The target is an RCK C-terminal domain-containing protein from unclassified Synechococcaceae.

Target sequence: MKDIAPVTMQVWIQPHSLYAGKRLSDIPLPEGCYLLGLVRDHRLLEDNSDLEIEINDYILAVALDPTHTAHLDSVLKRIEKHIEMTGAE

Starting nanobody, numbered sequentially along the chain: DVQLVESGGGVVQPGGSLRLSCVASGYSSRFQILGWYRQAPGKEREKVAHIVNPSITDYADSAKGRFTISRDESKNTVYLQMNSLRPEDTAAYYCRARVFSTGEIYWGQGTLVTVSS

Predicted starting complex, target first:
Amino acid sequence: MKDIAPVTMQVWIQPHSLYAGKRLSDIPLPEGCYLLGLVRDHRLLEDNSDLEIEINDYILAVALDPTHTAHLDSVLKRIEKHIEMTGAE
Amino acid sequence: DVQLVESGGGVVQPGGSLRLSCVASGYSSRFQILGWYRQAPGKEREKVAHIVNPSITDYADSAKGRFTISRDESKNTVYLQMNSLRPEDTAAYYCRARVFSTGEIYWGQGTLVTVSS
């Protein structure tokens, strides 16, 4: 059983992130993926409360199986859509 | 049936060094956050350091620059290298592991570190 180990990811929360201002519990995690917390100002903040996500946080997550990393990455990197920029703001 | 066993504590003079070890068994491949905490007599237990992997570590201010946390995944062991020890570092040191799939936290029984002249 070689090289099959959980993959930890650190994903930057950009200004346009869908999750800025949301809680860690609001993230729709793929199966087999888990949140560890976030990194803010070089500090690890564990996911042991309903932390509010701020711009420039790094979400810290783990995929149990490396084959899930693409799904996890895509979920965590969701941003406000470029659906023609509604013009509403 | 997670078990954490610390070792490496002892008595050392100020300015000395110690290396603590913590061997984890049970859900060894599933620990995502490993760390060290300490509790001095009459004080609350406090974080010393956490590690997820070599790129993601976190230290209490009192430990920065003097202590280094590391892990050896092949041995399911986490280490705390403590340099430039001071009397205020005297405490029971506890290994801590958090399982990523359940969020459960496990503690070792502790190893005593005494820094005295």

All structures and binding effects here are model predictions, and experiments might show otherwise.

## Step 1: positions 101 and 103

Ser101→Asp and Gly103→Lys both fall in the binder's CDR3, where Ser101 rests against target Tyr34 and Gly103 makes no lasting contact. Introducing them raises the predicted affinity, and this variant becomes the parent.

Asp101 stays against Tyr34, while Lys103 forms a salt bridge with target Asp47 and a hydrogen bond to the backbone of target Leu35. The long, positive side chain plausibly helps by reaching partners that glycine cannot, though neither mutation is tested alone. Binder Lys64 also ends up near the similarly charged target Arg43.

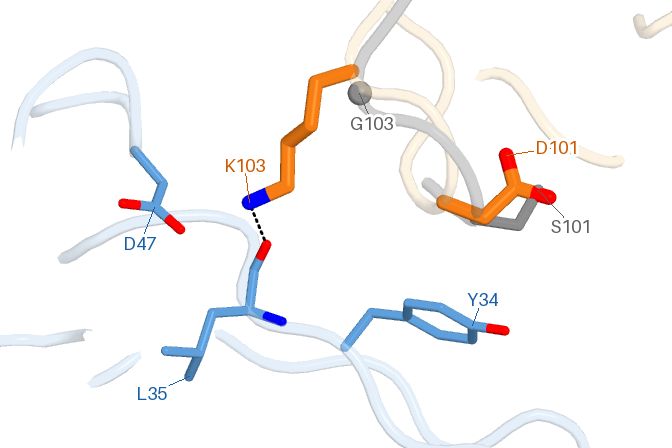
Gly103→Lys and Ser101→Asp, with old side chains in gray, new ones in orange, and target Tyr34, Leu35 and Asp47 in blue. Only one of the repeated predictions is pictured each time, with dashes for its possible hydrogen bonds; the text follows the consensus of the predictions, so the two can differ.

## Step 2: positions 32, 50 and 56

Gln32→Met in CDR1 is combined with His50→Lys and Ile56→Asn in CDR2. Gln32 hydrogen-bonds to target Thr8 and touches Leu36 and Val62, His50 lies against target Leu44, and Ile56 against target Gln10 and Leu60. This variant's modelled binding is stronger than the parent's, so all three mutations carry forward.

Lys50 makes a salt bridge with target Glu46, and Asn56 hydrogen-bonds to Gln10. Met32 has no steady partner and binder Phe100 leaves target Tyr34, but binder Arg30 and Phe31 now meet target Pro6. The new charge pair and the shifted CDR1 contacts may together outweigh the losses.

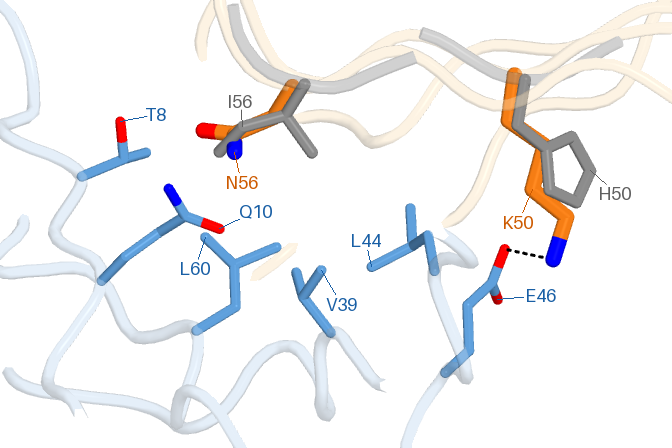
Ile56→Asn and His50→Lys, with target Gln10, Leu44, Glu46 and Leu60.

## Step 3: positions 50 and 101

Lys50→His replaces the lysine paired with target Glu46, and Asp101→Thr changes a residue touching target Tyr34 and Leu64. After these mutations, the binder is predicted to bind more loosely, and the parent stays.

His50 still touches Glu46 but forms no salt bridge. Thr101 keeps only Tyr34, and binder Phe100 also loses Leu64. Histidine is shorter than lysine and mostly uncharged, so it probably complements the glutamate less well, although the threonine may contribute too.

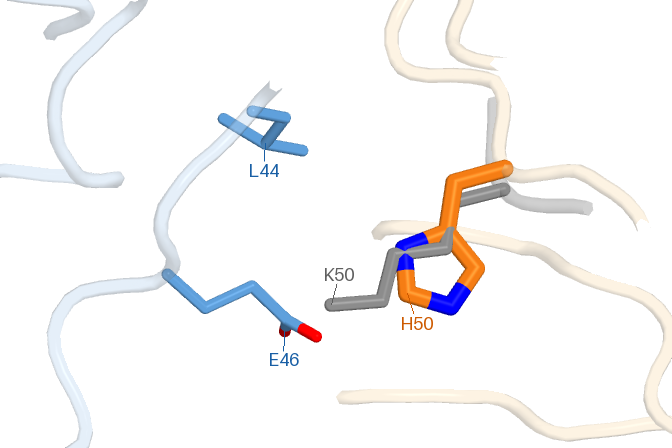
Lys50→His beside target Leu44 and Glu46.

## Step 4: positions 31 and 50

Phe31→Tyr adds a hydroxyl to a CDR1 ring lying against target Pro6 and Leu64, while Lys50→His again changes a partner of target Glu46. Introducing the pair sharply lowers the computed affinity, and neither is kept.

Tyr31 retains both contacts and adds hydrogen bonds to the backbone of target Lys2 and Ile4. His50 sits against target Leu44 instead of Glu46. The added bonds apparently cannot make up for the lost salt bridge, though tyrosine's own effect is unresolved.

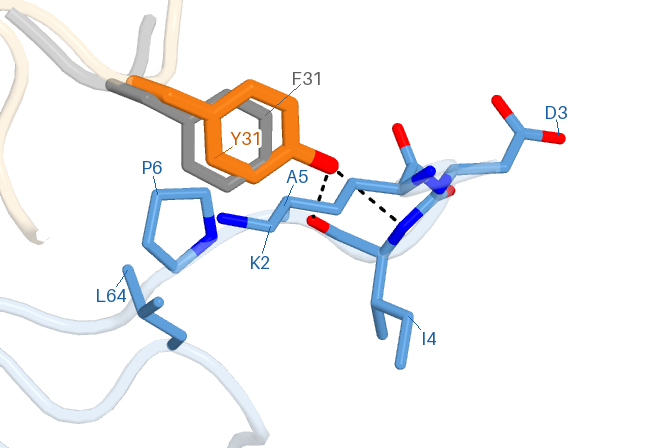
Phe31→Tyr with target Lys2 through Pro6, and Leu64.

## Step 5: positions 33 and 56

The mutations are Ile33→Asn and Asn56→Ser. In the parent, Ile33 leans on target Glu46 and Asn56 hydrogen-bonds to target Gln10. Predicted binding for this variant is far weaker than for the parent, which is retained.

The variant cannot be placed reliably on the target, so its contacts are unknown. Asparagine gives up isoleucine's nonpolar bulk, and serine may be too short to reach Gln10.

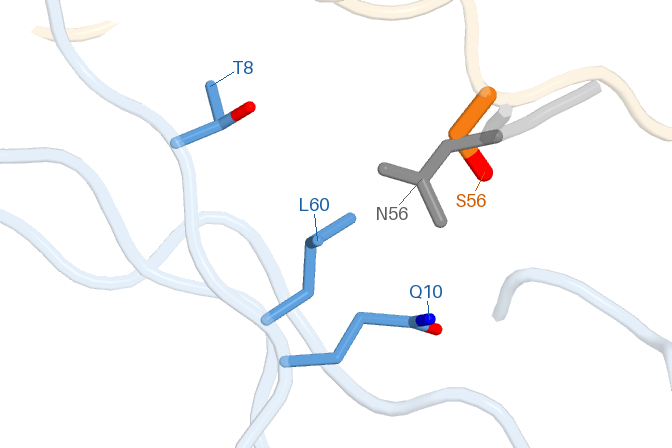
Asn56→Ser, overlaid on the parent's pose, with target Thr8, Gln10 and Leu60.

## Step 6: positions 30, 33 and 58

This step combines Arg30→Gly, Ile33→Leu and Asp58→Leu. Arg30 pairs with target Asp3 and contacts Pro6 and the Ile4 backbone, Ile33 touches target Glu46, and Asp58 pairs with target Arg43 and hydrogen-bonds to the Leu44 backbone. After the three mutations, the binder is expected to bind much more loosely, so they are dropped.

No dependable binding arrangement emerges. Leucine cannot reproduce either polar interaction of Asp58, and glycine removes a side chain altogether, so several losses could be adding up.

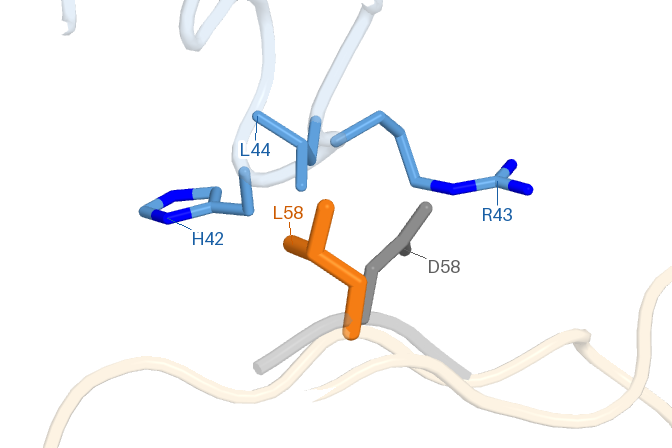
Asp58→Leu, superimposed on the parent's pose, near target His42, Arg43 and Leu44.

## Step 7: positions 31 and 100

Phe31→Ala and Phe100→Ile replace two aromatic residues of the binder. Phe31 covers target Pro6 and Leu64, while Phe100 in CDR3 sits among target Pro6, Thr8, Leu36, Val62 and Leu64. Introducing both greatly reduces the predicted affinity, and the parent is unchanged.

The modelled complex is too uncertain to read contacts from. The two rings share a largely hydrophobic patch, which the smaller side chains probably cover poorly.

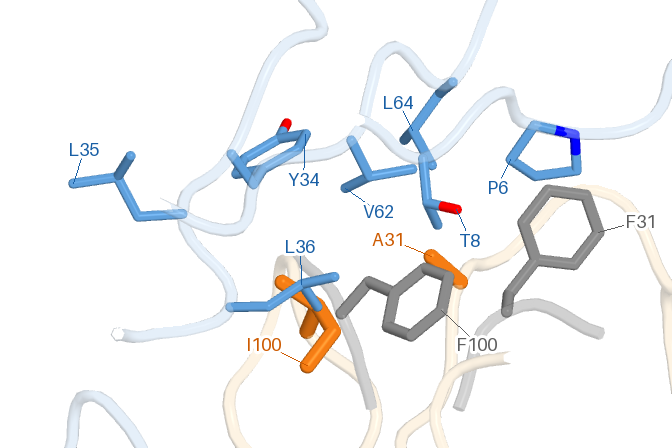
Phe100→Ile and Phe31→Ala, with target Pro6, Leu36, Val62 and Leu64.

## Step 8: positions 58 and 100

Asp58→Glu lengthens the acid that holds target Arg43 and Leu44, and Phe100→Ile again removes the ring from the patch around target Val62. This variant's computed binding is much weaker than the parent's, and it is set aside.

Its position on the target is unresolved even with binder Phe31 intact. Isoleucine may lack the breadth of the ring, and glutamate's extra carbon may misalign the hydrogen bond to the target backbone.

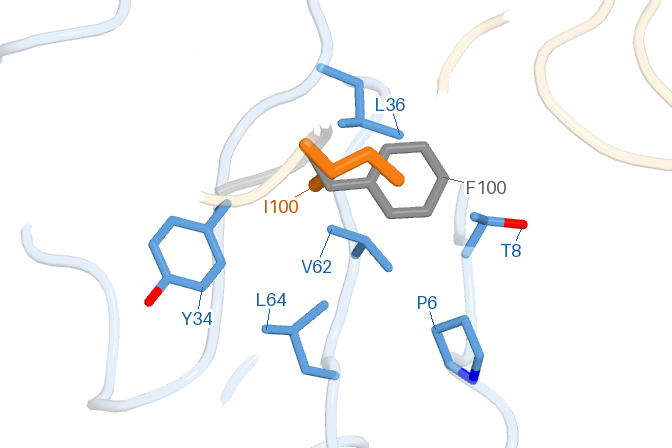
Phe100→Ile, laid onto the parent's pose, among target Pro6, Leu36, Val62 and Leu64.

## Step 9: positions 31, 100 and 101

Phe31→Leu, Phe100→Tyr and Asp101→Asn alter three binder residues that touch target Leu64. Both rings also meet target Pro6, and Asp101 meets target Tyr34. After these changes, the binder is predicted to hold on far more loosely, and none carries forward.

There is no trustworthy pose to explain this. Tyrosine might bury a hydroxyl among nonpolar groups, while leucine offers less surface than phenylalanine.

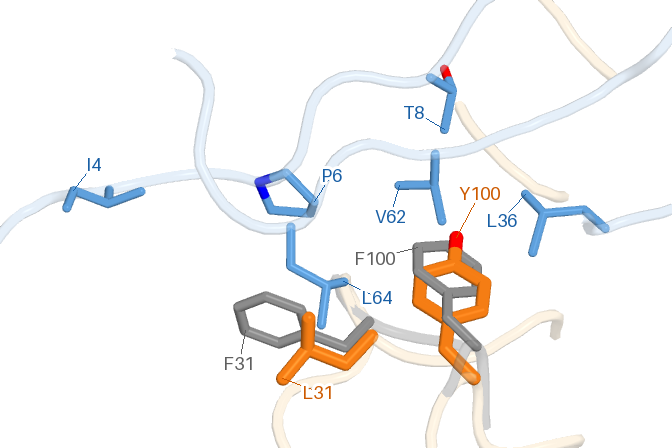
Phe100→Tyr and Phe31→Leu, overlaid on the parent's pose, with target Pro6, Leu36, Val62 and Leu64.

## Step 10: positions 30, 50 and 103

Arg30→Ile, Lys50→His and Lys103→Gly replace basic residues that pair with target Asp3, Glu46 and Asp47, respectively. Introducing them lowers the modelled affinity steeply, so the parent stands.

Ile30 touches only target Pro6, His50 moves to target Leu44, and Gly103 has no stable contact. Binder Arg98 gains a hydrogen bond to the target Leu36 backbone, but binder Asn56 loses its bond to target Gln10. Removing all these salt bridges at once is a likely cause, though they need not matter equally.

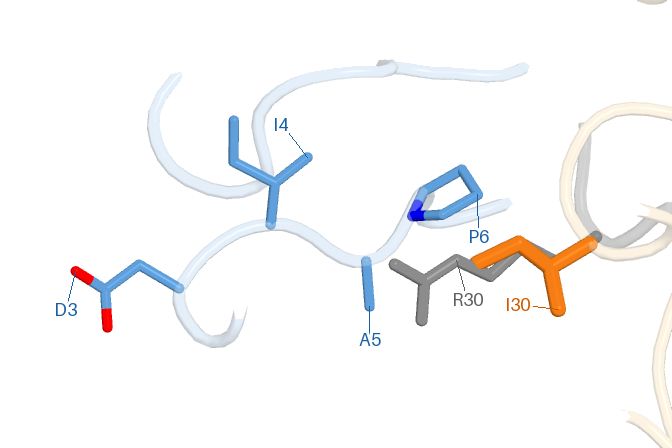
Arg30→Ile beside target Asp3, Ile4, Ala5 and Pro6.

## Step 11: positions 33, 96 and 101

Here the binder receives Ile33→Asn, Arg96→Met and Asp101→Met. Ile33 touches target Glu46, Arg96 forms a salt bridge with it, and Asp101 lies against target Tyr34 and Leu64. The variant's expected binding is far below the parent's, and it is discarded.

No reliable complex is predicted. Methionine cannot replace arginine's charge, so poorer pairing with Glu46 is one possible explanation.

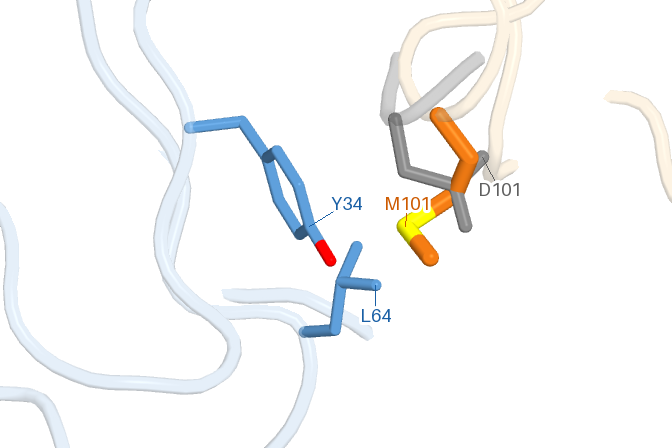
Asp101→Met, superimposed on the parent's pose, with target Tyr34 and Leu64.

## Step 12: positions 58, 100 and 101

Asp58→Asn neutralizes a partner of target Arg43, Phe100→Tyr modifies the ring on the hydrophobic patch, and Asp101→Ala trims the side chain against target Tyr34 and Leu64. After these mutations, predicted binding is much looser, and the parent remains.

The binder's placement is uncertain. As in step 9, a hydroxyl at position 100 may suit the patch poorly, but both variants also replace Asp101, so the effects cannot be separated.

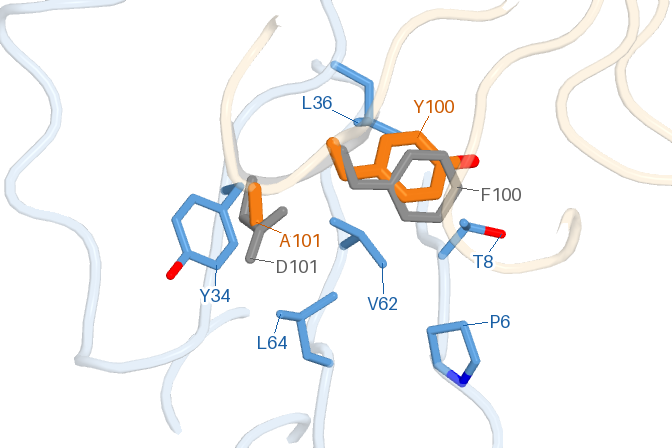
Phe100→Tyr and Asp101→Ala, laid onto the parent's pose, with target Tyr34, Leu36, Val62 and Leu64.

## Step 13: positions 30 and 56

Arg30→Trp and Asn56→Gln enlarge two binder side chains. Arg30 contacts target Asp3, Ile4 and Pro6, and Asn56 hydrogen-bonds to target Gln10. Introducing the pair cuts the predicted affinity heavily, and neither is retained.

The binder adopts a different pose, in which Trp30 has no consistent partner and Gln56 hydrogen-bonds to the backbone of target Ile27 and Leu29. The larger residues may fit the original site poorly, and the new bonds reflect a relocated binder.

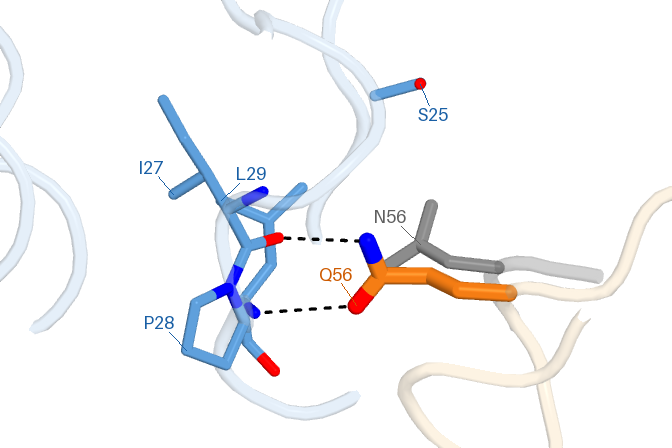
Asn56→Gln, with the parent laid onto the variant's pose, near target Ser25, Ile27, Pro28 and Leu29.

## Step 14: positions 56, 59 and 96

The mutations are Asn56→Asp, Tyr59→Thr and Arg96→Lys. Asn56 bonds to target Gln10, Tyr59 only grazes target Arg43, and Arg96 pairs with target Glu46. Modelled binding for this variant is much weaker than for the parent, which stays in place.

The prediction settles on no clear pose. Lysine keeps arginine's charge but may miss its reach and hydrogen-bonding geometry, and Asp56 could bring a charge close to the nonpolar target Leu60.

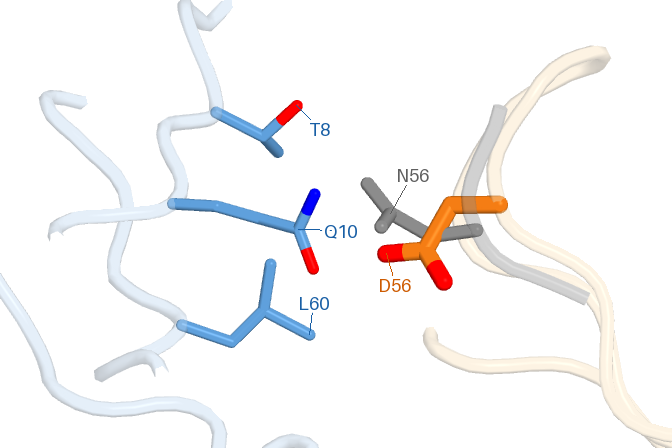
Asn56→Asp, overlaid on the parent's pose, with target Thr8, Gln10 and Leu60.

## Step 15: positions 30 and 56

Arg30→Ile replaces the arginine along target Asp3, Ile4 and Pro6, and Asn56→Ile restores the starting residue where asparagine bonds to target Gln10. After both mutations, the binder is predicted to bind tighter, and it becomes the parent.

Ile30 nestles against target Ala5 and Pro6, and Ile56 against target Gln10 and Leu60. Polar interactions must compete with water, so burying nonpolar surface may be the better trade here. Neither mutation is isolated, but the result suggests that the loss in step 10 owes more to the missing lysines than to Ile30.

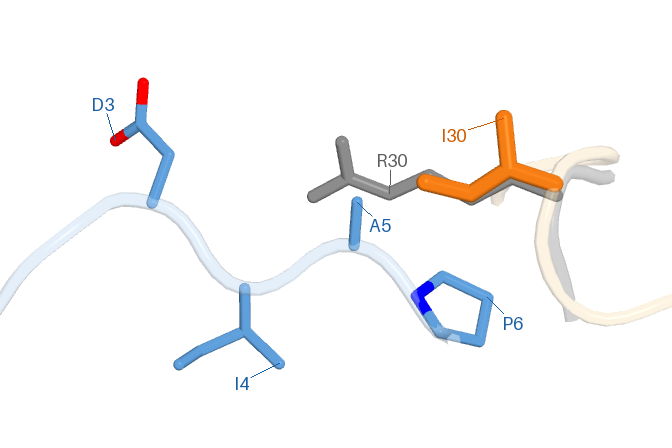
Arg30→Ile along target Asp3 through Pro6.

## Step 16: positions 52 and 58

Val52→Ile and Asp58→Leu both lie in CDR2. Val52 brushes target Thr8, Leu36, Leu44 and Leu60, while Asp58 rests on target Arg43 and Leu44 and hydrogen-bonds to the latter's backbone. Introducing them greatly lowers the computed affinity, and both are dropped.

Ile52 sits against Thr8 and Leu60, and Leu58 keeps its neighbours but loses the hydrogen bond. Binder Ile33 and Lys50 also lose their close packing with target Glu46. The missing bond, the added bulk or both may unseat this part of the interface.

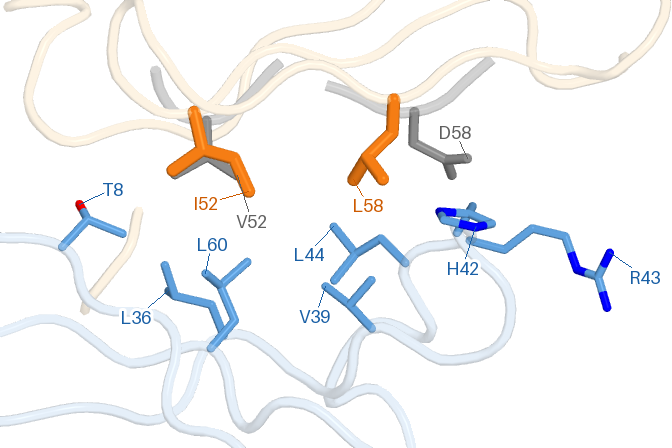
Asp58→Leu and Val52→Ile, with target Thr8, Arg43, Leu44 and Leu60.

## Step 17: positions 34 and 50

Leu34→Phe changes a CDR1 residue with no steady target contact, and Lys50→His changes the lysine bridging to target Glu46. This variant's predicted binding is far weaker than the parent's, so it is not adopted.

Binder Phe34 also stays off the target, and His50 touches Glu46 without a salt bridge. Binder Ile33 loses Glu46, and Asp58 loses its bond to the target backbone. The missing charge fits the other His50 variants, though the larger Phe34 might also disturb the binder internally.

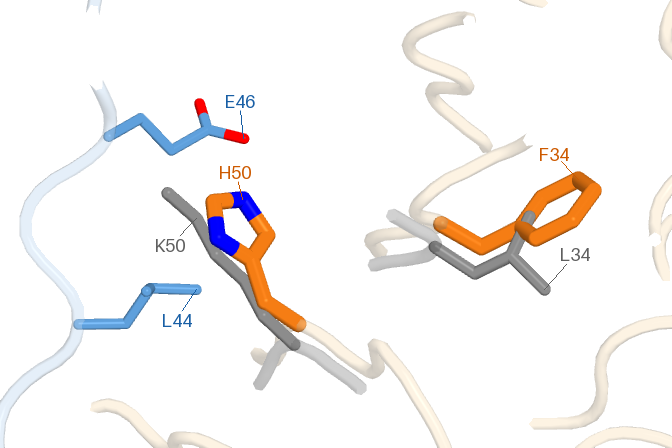
Lys50→His and Leu34→Phe, with target Leu44 and Glu46.

## Step 18: positions 59 and 100

Tyr59→His alters a residue that skims target Arg43, and Phe100→Leu replaces the ring against target Pro6, Leu36, Val62 and Leu64. After these mutations, the binder is expected to bind far more loosely, and the parent is kept.

His59 makes no lasting contact, and Leu100 reaches only Leu36 and Val62. Binder Lys103 loses its hydrogen bond to the target Leu35 backbone. Leucine seems too small to span the patch, though His59 may share the blame.

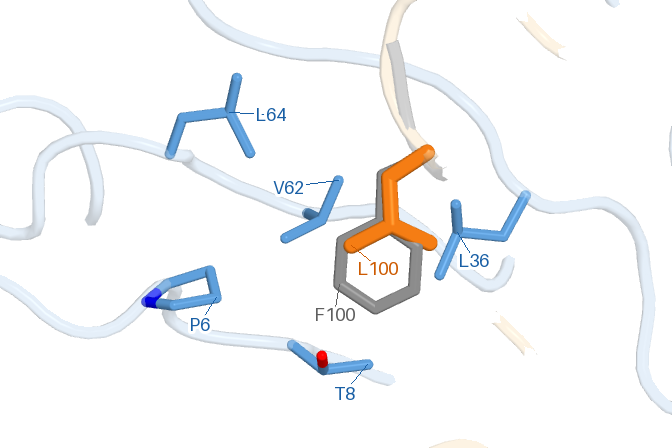
Phe100→Leu among target Pro6, Thr8, Leu36, Val62 and Leu64.

## Final design

The best design is the one from step 15, with far stronger predicted binding than the start. It carries Arg30→Ile, Gln32→Met, His50→Lys, Ser101→Asp and Gly103→Lys, with position 56 back to isoleucine.

Final sequence: DVQLVESGGGVVQPGGSLRLSCVASGYSSIFMILGWYRQAPGKEREKVAKIVNPSITDYADSAKGRFTISRDESKNTVYLQMNSLRPEDTAAYYCRARVFDTKEIYWGQGTLVTVSS

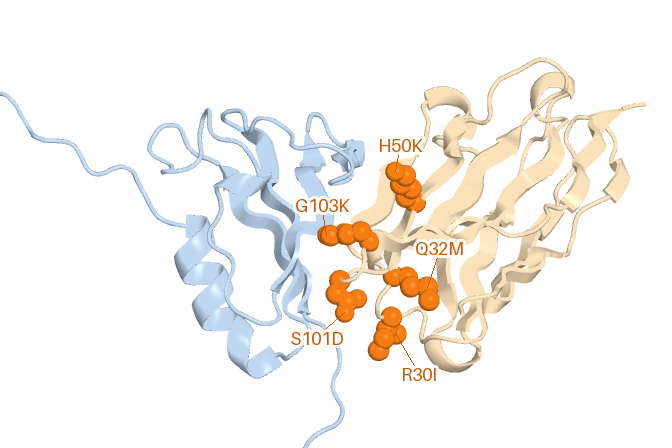
The final complex, with the target in pale blue, the binder in pale orange and side chains that differ from the start as orange spheres.

## What the predictions favor

Every step changes several residues, so these preferences are inferred from combinations. The predictions favor phenylalanines at binder positions 31 and 100, which together cover target Pro6, Leu36, Val62 and Leu64. They also favor positive charge around target Glu46, supplied by binder Lys50, Arg96 and Arg98, with Ile33 packed alongside.

Around these anchors, binder Ile30 and Ile56 suit the nonpolar surfaces at target Ala5, Pro6 and Leu60. Binder Asp58 and Lys103 hydrogen-bond to the target backbone at Leu44 and Leu35, and binder Asp101 rests against target Tyr34 and Leu64.

The changes to avoid in the binder are histidine at 50, smaller or hydroxyl-bearing replacements for either phenylalanine, and the loss of Ile33, Asp58, Arg96 or Asp101. Even charge-preserving swaps at 58 and 96 appear only in variants with much weaker predicted binding.